Biochemist: A loop tryptophan stands out at this site on our target, a pentapeptide repeat-containing protein from Acaryochloridaceae.

The target sequence is: MTTSAEAGNPEHRQRLISTNACPQCDLQGADLTALDLRQANLQGANLQNANLNLTDLTTANLSNAVLTGASLIWTDFTAATLDGANFSEAIIAGGDRWGRALSFEKAILMDGTTAHP

The starting binder, a nanobody, is: EVQLVESGGGVVQPGGSLRLSCAASGFTLSLYNMYWYRQAAGIERELIAAIAYSGRINIVDSVKGRFTISRDNSENTMYLQMNSLRAEDTGLYYCAREGRPPGKNYPVSPQIWSWGQGTLVTVSS

Modelled complex:
């Protein structure tokens, strides 16, 4: 039996939704729009090209997550941990921006430069 | 065929009000994340407001308290109520639909979204 490889692992998306935790998971290209992911553990998760528009990530742990190319329109990062997270080429817009995160030490910004708090 | 048609723009005095409509056809509006953008001459499009498929609303701080986004699912139409209009609100107002239904793994680039043609709002004394 052969299957075509798609972006991300759908079982990981389901785990995140059901348990609010998916550290180191493969969530590439996942549709996570408008979800309540407050306090989620997404440490080291691959969220490349994921859709996080309108998602509540208040107090979430996104340290070392890969968010390259992710869509982050009105994503709420209030008090989230973004240390080491990679936002290269991410689409970020709306009212909830970097300044409300708890920390973003060594985060890689949309332009590829490293953040210094 | 997916179509978004904005209407309700016009010329208004400062302090006035307008209600913009975004009539959707070819899809069920309430199943998608929907957005309002505006574009002043010589400037890139600016995100103004959003209503998620869940009904959650976001409005940019610069117009919060003056603009209200809503939808009427029986009319398949989204609205932008604009009160206390100012000269800086002048521009072409667009509605947009995210490219795919929520819950599917798809590319998320705004270039693949569906966009209306825009309706012009002019605030002049």
């Amino acid at each position: 039996m052969t299957t075509s490889a798609e972006a991300g692992n759908p079982e990981h998306r389901q785990r995140l939704i059901s348990t609010n935790a998916c550290p180191q998971c493969d969530l590439q290209g996942a549709d996570l729009t408008a979800l309540d992911l407050r306090q989620a553990n997404l440490q080291g998760a691959n969220l490349q090209n994921a859709n996080l528009n309108l998602t509540d990530l208040t107090t979430a742990n996104l340290s070392n997550a890969v968010l390259t190319g992710a869509s982050l329109i009105w994503t709420d990062f209030t008090a989230a941990t973004l240390d080491g997270a990679n936002f290269s080429e991410a689409i970020i817009a709306g009212g909830d921006r970097w300044g409300r995160a708890l920390s973003f030490e060594k985060a890689i910004l949309m332009d590829g430069t490293t953040a210094h708090p | 065929e997916v179509q978004l048609v904005e209407s309700g723009g016009g010329v208004v005095q400062p302090g006035g009000s307008l209600r913009l409509s975004c009539a959707a056809s070819g899809f069920t509006l309430s199943l998608y994340n929907m957005y309002w953008y505006r574009q002043a001459a010589g400037i890139e499009r600016e995100l103004i407001a959003a209503i998620a498929y869940s009904g959650r609303i976001n409005i940019v701080d610069s117009v919060k308290g003056r603009f209200t986004i809503s939808r009427d699912n029986s009319e398949n139409t989204m609205y932008l109520q604009m009160n206390s209009l100012r000269a800086e609100d002048t521009g072409l107002y667009y509605c947009a639909r995210e490219g795919r239904p929520p819950g599917k793994n798809y590319p998320v680039s705004p270039q693949i979204w569906s966009w209306g043609q825009g309706t012009l709002v002019t605030v002049s004394s």

Structural biologist: That is target Trp74, which lies against binder Leu47, Ala50 and Asn58, numbering sequentially along each chain rather than by an antibody scheme. All the structures and binding effects we discuss are computed, not measured. Each mutant is compared with its parent, the best design so far.

Biochemist: Binder Tyr53, in CDR2, hydrogen-bonds to the backbone of target Thr33 and rests on target Ala34. True or false: Tyr53Asn strengthens binding.

Structural biologist: False; predicted binding gets far weaker, with no reliable pose. Asparagine is probably too short and polar to replace the ring.

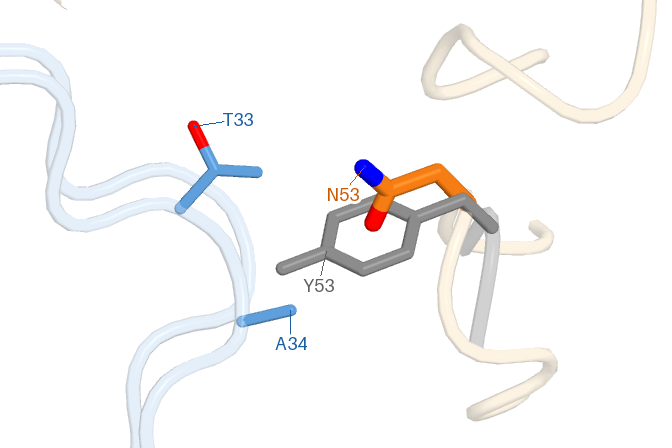
Tyr53Asn, with the old side chain gray, the new one orange, and target Thr33 and Ala34 blue. Here and below, any dashes link polar atoms that lie close in one sampled model; some don't hold up in repeat predictions, and the text doesn't count them.

Biochemist: Binder Ile59, in CDR2, grazes target Trp74. Would Ile59Leu be an affinity-maturing change?

Structural biologist: No, predicted affinity stays about flat, so isoleucine remains. Leucine grazes the same ring, suggesting that either shape suits this marginal contact.

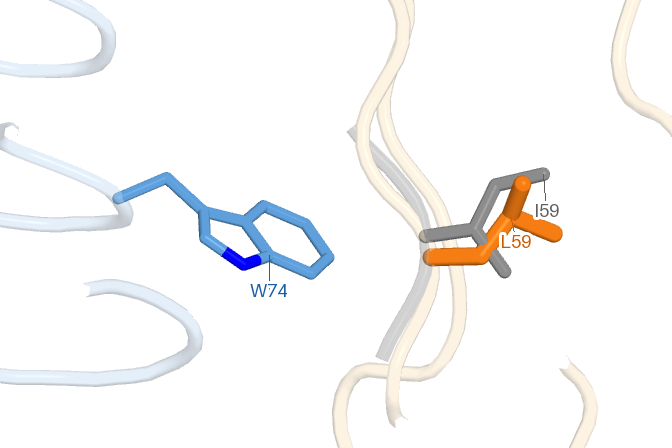
Ile59Leu beside target Trp74.

Biochemist: In CDR3, binder Asn105 hydrogen-bonds to the backbone of target Asp31. Does Asn105Asp favor binding or disfavor it?

Structural biologist: Neither, the prediction suggests, and the parent stays. Aspartate finds no steady partner and the pose shifts. Binder Gly103 and Val108 lose contact with target Asp31 and Asn51, respectively. Perhaps in compensation, binder Arg100 forms a salt bridge with target Asp31, and binder Tyr106 meets target Asn9 and Pro10.

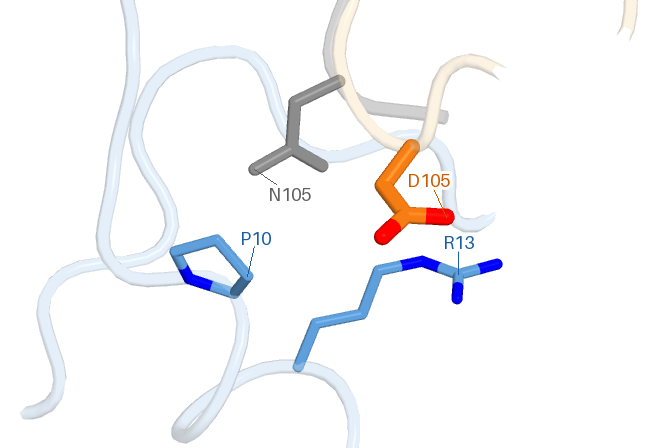
Asn105Asp near target Pro10 and Arg13, with the old binder laid onto the new pose.

Biochemist: Binder Asn58, in CDR2, leans on target Trp74. Estimate whether Asn58Met improves, impairs or maintains binding.

Structural biologist: It is predicted to impair it, and no convincing pose emerges. Methionine often suits aromatic rings, but may be too long here.

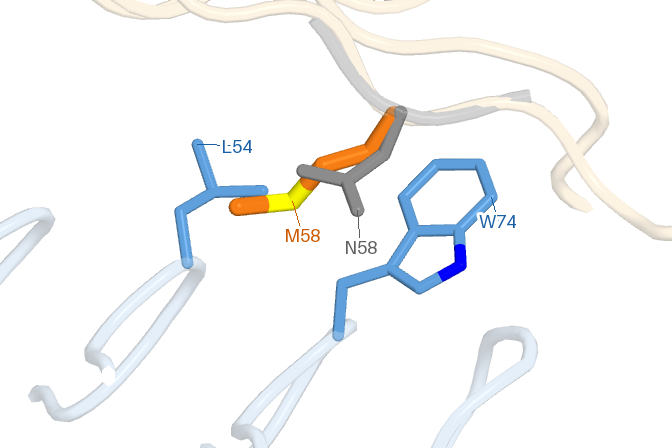
Asn58Met laid onto the parent's pose, beside target Leu54 and Trp74.

Biochemist: Binder Pro110, in CDR3, sits against target Ile91. What's Pro110Asn likely to do to binding?

Structural biologist: It is expected to enhance it, and this mutant becomes the parent. The asparagine has no steady target contact, but binder Ala50 now meets target Leu54, and binder Tyr106 gains a backbone-to-backbone hydrogen bond with target Gly29. Removing proline's constraint may let the loop settle better.

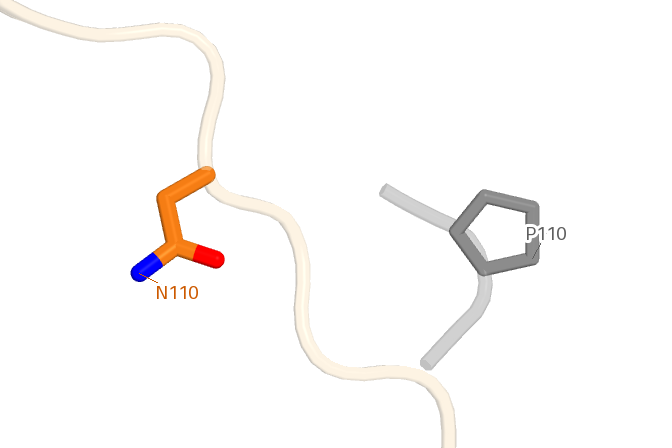
Pro110Asn, with the old binder laid onto the new pose.

Biochemist: Binder Asn58 still rests on target Trp74. True or false: Asn58Lys strengthens binding.

Structural biologist: False; computed binding gets weaker. Lysine contacts target Leu54 and Trp74, and binder Val60 also reaches that tryptophan, so the contacts don't explain the loss. Together with methionine, it hints that long side chains fit poorly.

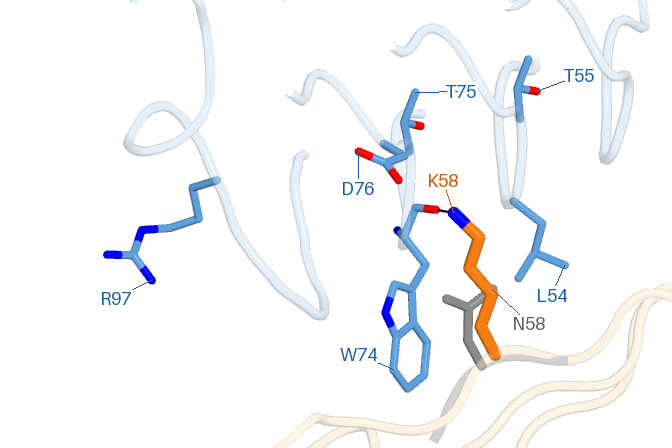
Asn58Lys among target Leu54, Trp74, Asp76 and Arg97.

Biochemist: In this parent, binder Tyr53 lies against target Thr33 and Ala34, hydrogen-bonding to the threonine's backbone. Would Tyr53Leu mature affinity?

Structural biologist: No, it erodes predicted affinity. Leucine only brushes both residues. It keeps some nonpolar bulk, but presumably misses tyrosine's reach and hydroxyl.

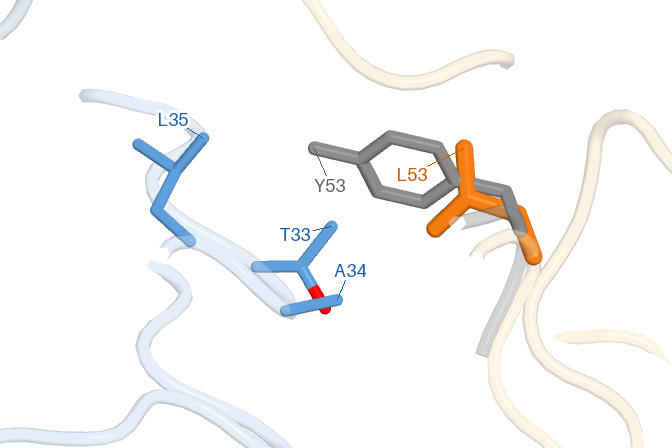
Tyr53Leu beside target Thr33, Ala34 and Leu35.

Biochemist: Binder Tyr35, in CDR1, lightly touches target Asn53, Leu54 and Ile73. Does Tyr35His favor binding or disfavor it?

Structural biologist: It strongly disfavors it in the prediction, leaving no trustworthy pose. Such light contacts hardly explain so large a loss, though the bigger ring may support neighboring binder side chains.

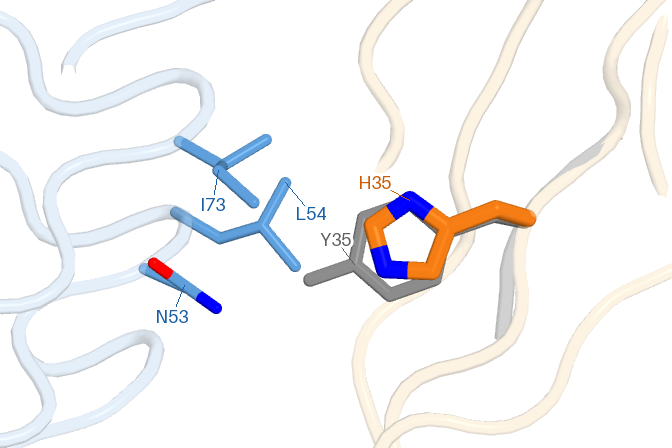
Tyr35His near target Asn53, Leu54 and Ile73.

Biochemist: Binder Pro107, in CDR3, skims target Ala5, Glu6, Ala7 and Asn49. Would you estimate that Pro107Arg improves, impairs or maintains binding?

Structural biologist: It impairs modelled binding. Arginine just grazes target Gly29, while packing is lost between binder Glu98 and target Asn53, and between binder Asn105 and target Ala30. This proline may hold the loop in a useful shape.

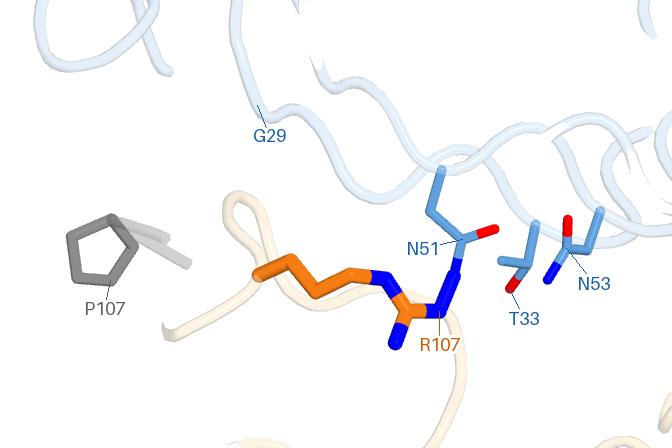
Pro107Arg near target Gly29, Thr33, Asn51 and Asn53, with the old binder laid onto the new pose.

Biochemist: Binder Trp113, in CDR3, presses against target Ile73. What's Trp113Leu likely to do?

Structural biologist: It is expected to diminish binding greatly, and the nanobody can't be placed with confidence. Leucine probably cannot cover that strand's isoleucine as the broad indole does.

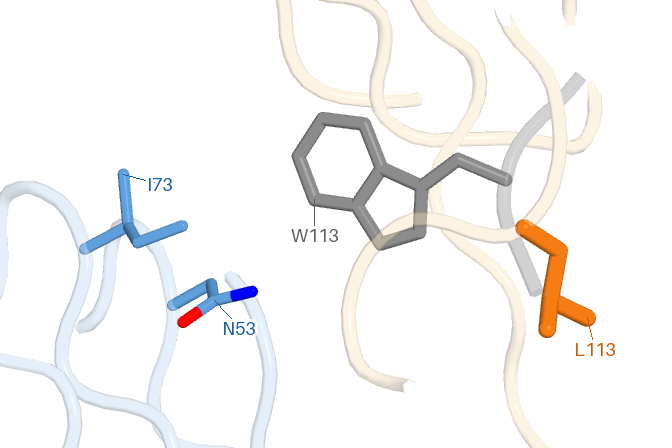
Trp113Leu beside target Asn53 and Ile73.

Biochemist: Binder Asn33, in CDR1, hydrogen-bonds to target Thr33 and nestles against target Leu54. True or false: Asn33Phe strengthens binding.

Structural biologist: False; predicted binding is far weaker, without a dependable pose. Phenylalanine's side chain cannot make that hydrogen bond and may crowd the target's loops.

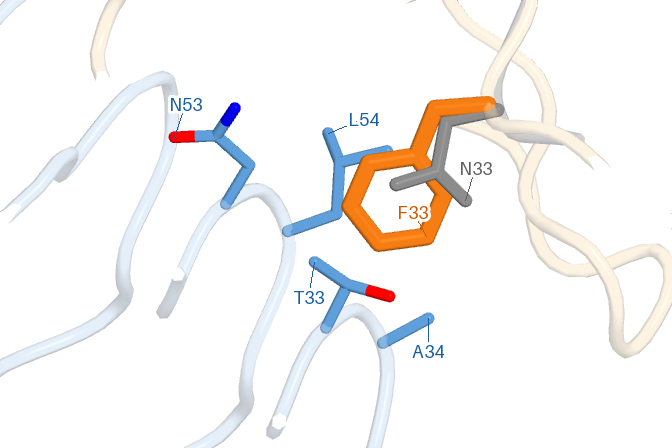
Asn33Phe laid onto the parent's pose, near target Thr33, Ala34, Asn53 and Leu54.

Biochemist: Back to binder Tyr35 and its light contacts with target Asn53, Leu54 and Ile73. Would Tyr35Arg count as affinity-maturing?

Structural biologist: No, computed affinity erodes sharply, and the pose is uncertain. A charge may sit badly beside those nonpolar residues, and the histidine result suggests that tyrosine's particular size and shape matter too.

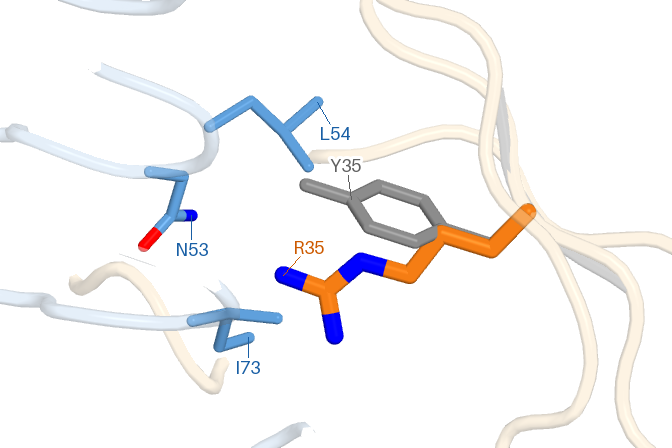
Tyr35Arg laid onto the parent's pose, near target Asn53, Leu54 and Ile73.

Biochemist: Binder Tyr53 still has its hydrogen bond and packing at target Thr33 and Ala34. Does Tyr53Glu favor binding or disfavor it?

Structural biologist: It heavily disfavors predicted binding, with no credible pose. Leucine costs less than glutamate or asparagine does, which suggests that this patch prefers nonpolar bulk.

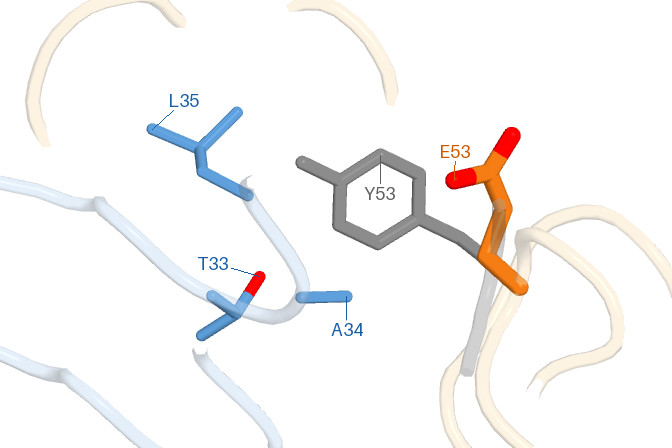
Tyr53Glu beside target Thr33, Ala34 and Leu35.

Biochemist: Binder Ser54, in CDR2, scarcely reaches target Ala34. Estimate whether Ser54Asn improves, impairs or maintains binding.

Structural biologist: It is predicted to improve it greatly, making this mutant the parent. Asparagine hydrogen-bonds to the backbone of target Ala34, although binder Glu98 loses its packing against target Asn53. The longer amide probably spans a gap that serine cannot.

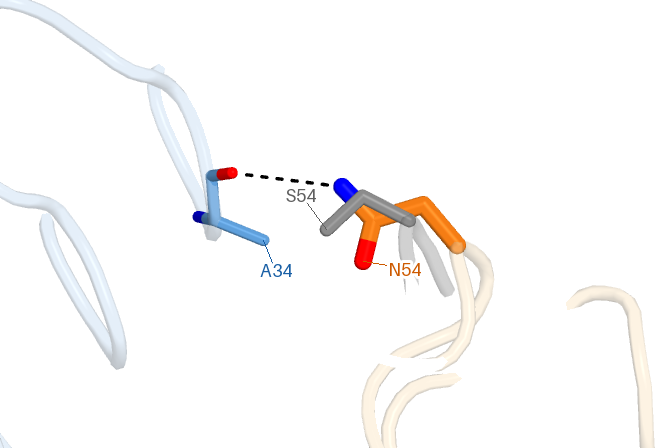
Ser54Asn beside target Ala34.

Biochemist: Binder Asn105 now lies against target Gly29 and Ala30 and hydrogen-bonds to the backbone of target Asp31. What's Asn105His likely to do?

Structural biologist: It is expected to diminish binding. Histidine only brushes target Arg13 and Ala30. Binder Pro107 loses its packing against target Ala5 and Gly29, and binder Val108 its backbone hydrogen bond with target Asn49. Since aspartate is tolerated in an earlier parent, the ring's bulk may be what unsettles the loop.

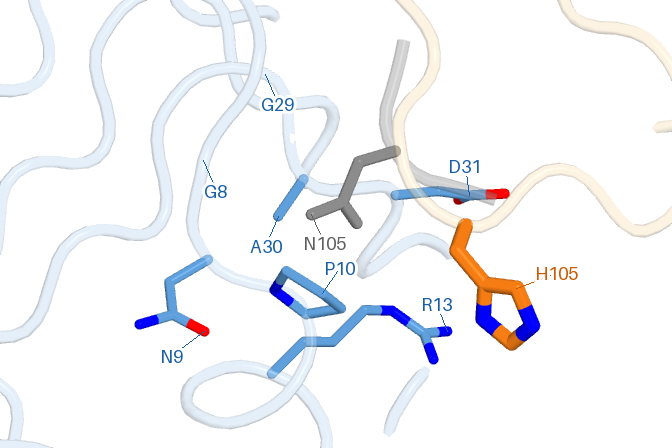
Asn105His among target Arg13, Gly29, Ala30 and Asp31.

Biochemist: Which design comes out best overall?

Structural biologist: The one carrying Pro110Asn and Ser54Asn. Its predicted binding is far better than the starting binder's, with moderate confidence in the interface.

Its sequence is: EVQLVESGGGVVQPGGSLRLSCAASGFTLSLYNMYWYRQAAGIERELIAAIAYNGRINIVDSVKGRFTISRDNSENTMYLQMNSLRAEDTGLYYCAREGRPPGKNYPVSNQIWSWGQGTLVTVSS

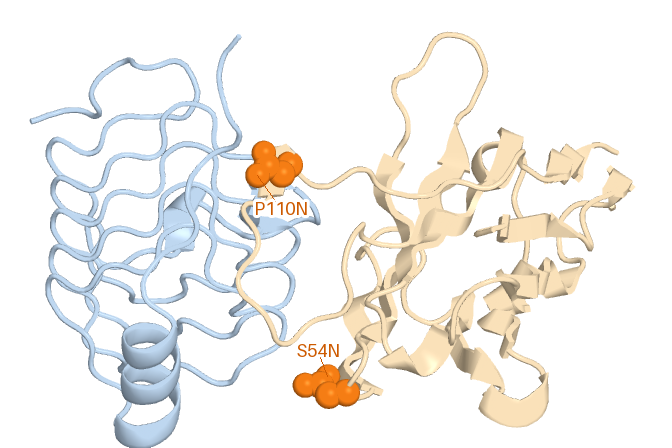
The final complex, with the target pale blue, the binder pale orange, and the Ser54Asn and Pro110Asn side chains as orange spheres.

Biochemist: So what does this target want from a binder?

Structural biologist: The predictions favor compact polar side chains that hydrogen-bond to its loops. Binder Asn54 and Asn105 reach the backbone of target Ala34 and Asp31, respectively, and binder Asn33 meets target Thr33. Binder Glu98, which no mutant tests, bonds to target Asn51 and Asn53.

They also favor covering the nonpolar patch, with binder Trp113 over target Ile73, and binder Leu47, Ala50 and Asn58 around target Trp74. Tyrosine beats every alternative tried at binder positions 35 and 53. In the final model the former hydrogen-bonds to target Asn53, though the latter is no longer among the main contacts.

In the binder's CDR3, whose backbone pairs with the target's loops, they prefer proline at 107 but asparagine at 110, which in the final model hydrogen-bonds to target Ser4. They argue against shrinking the binder's interface aromatics or swapping them for charged residues, putting long side chains at 58, and forcing rings into 33 or 105.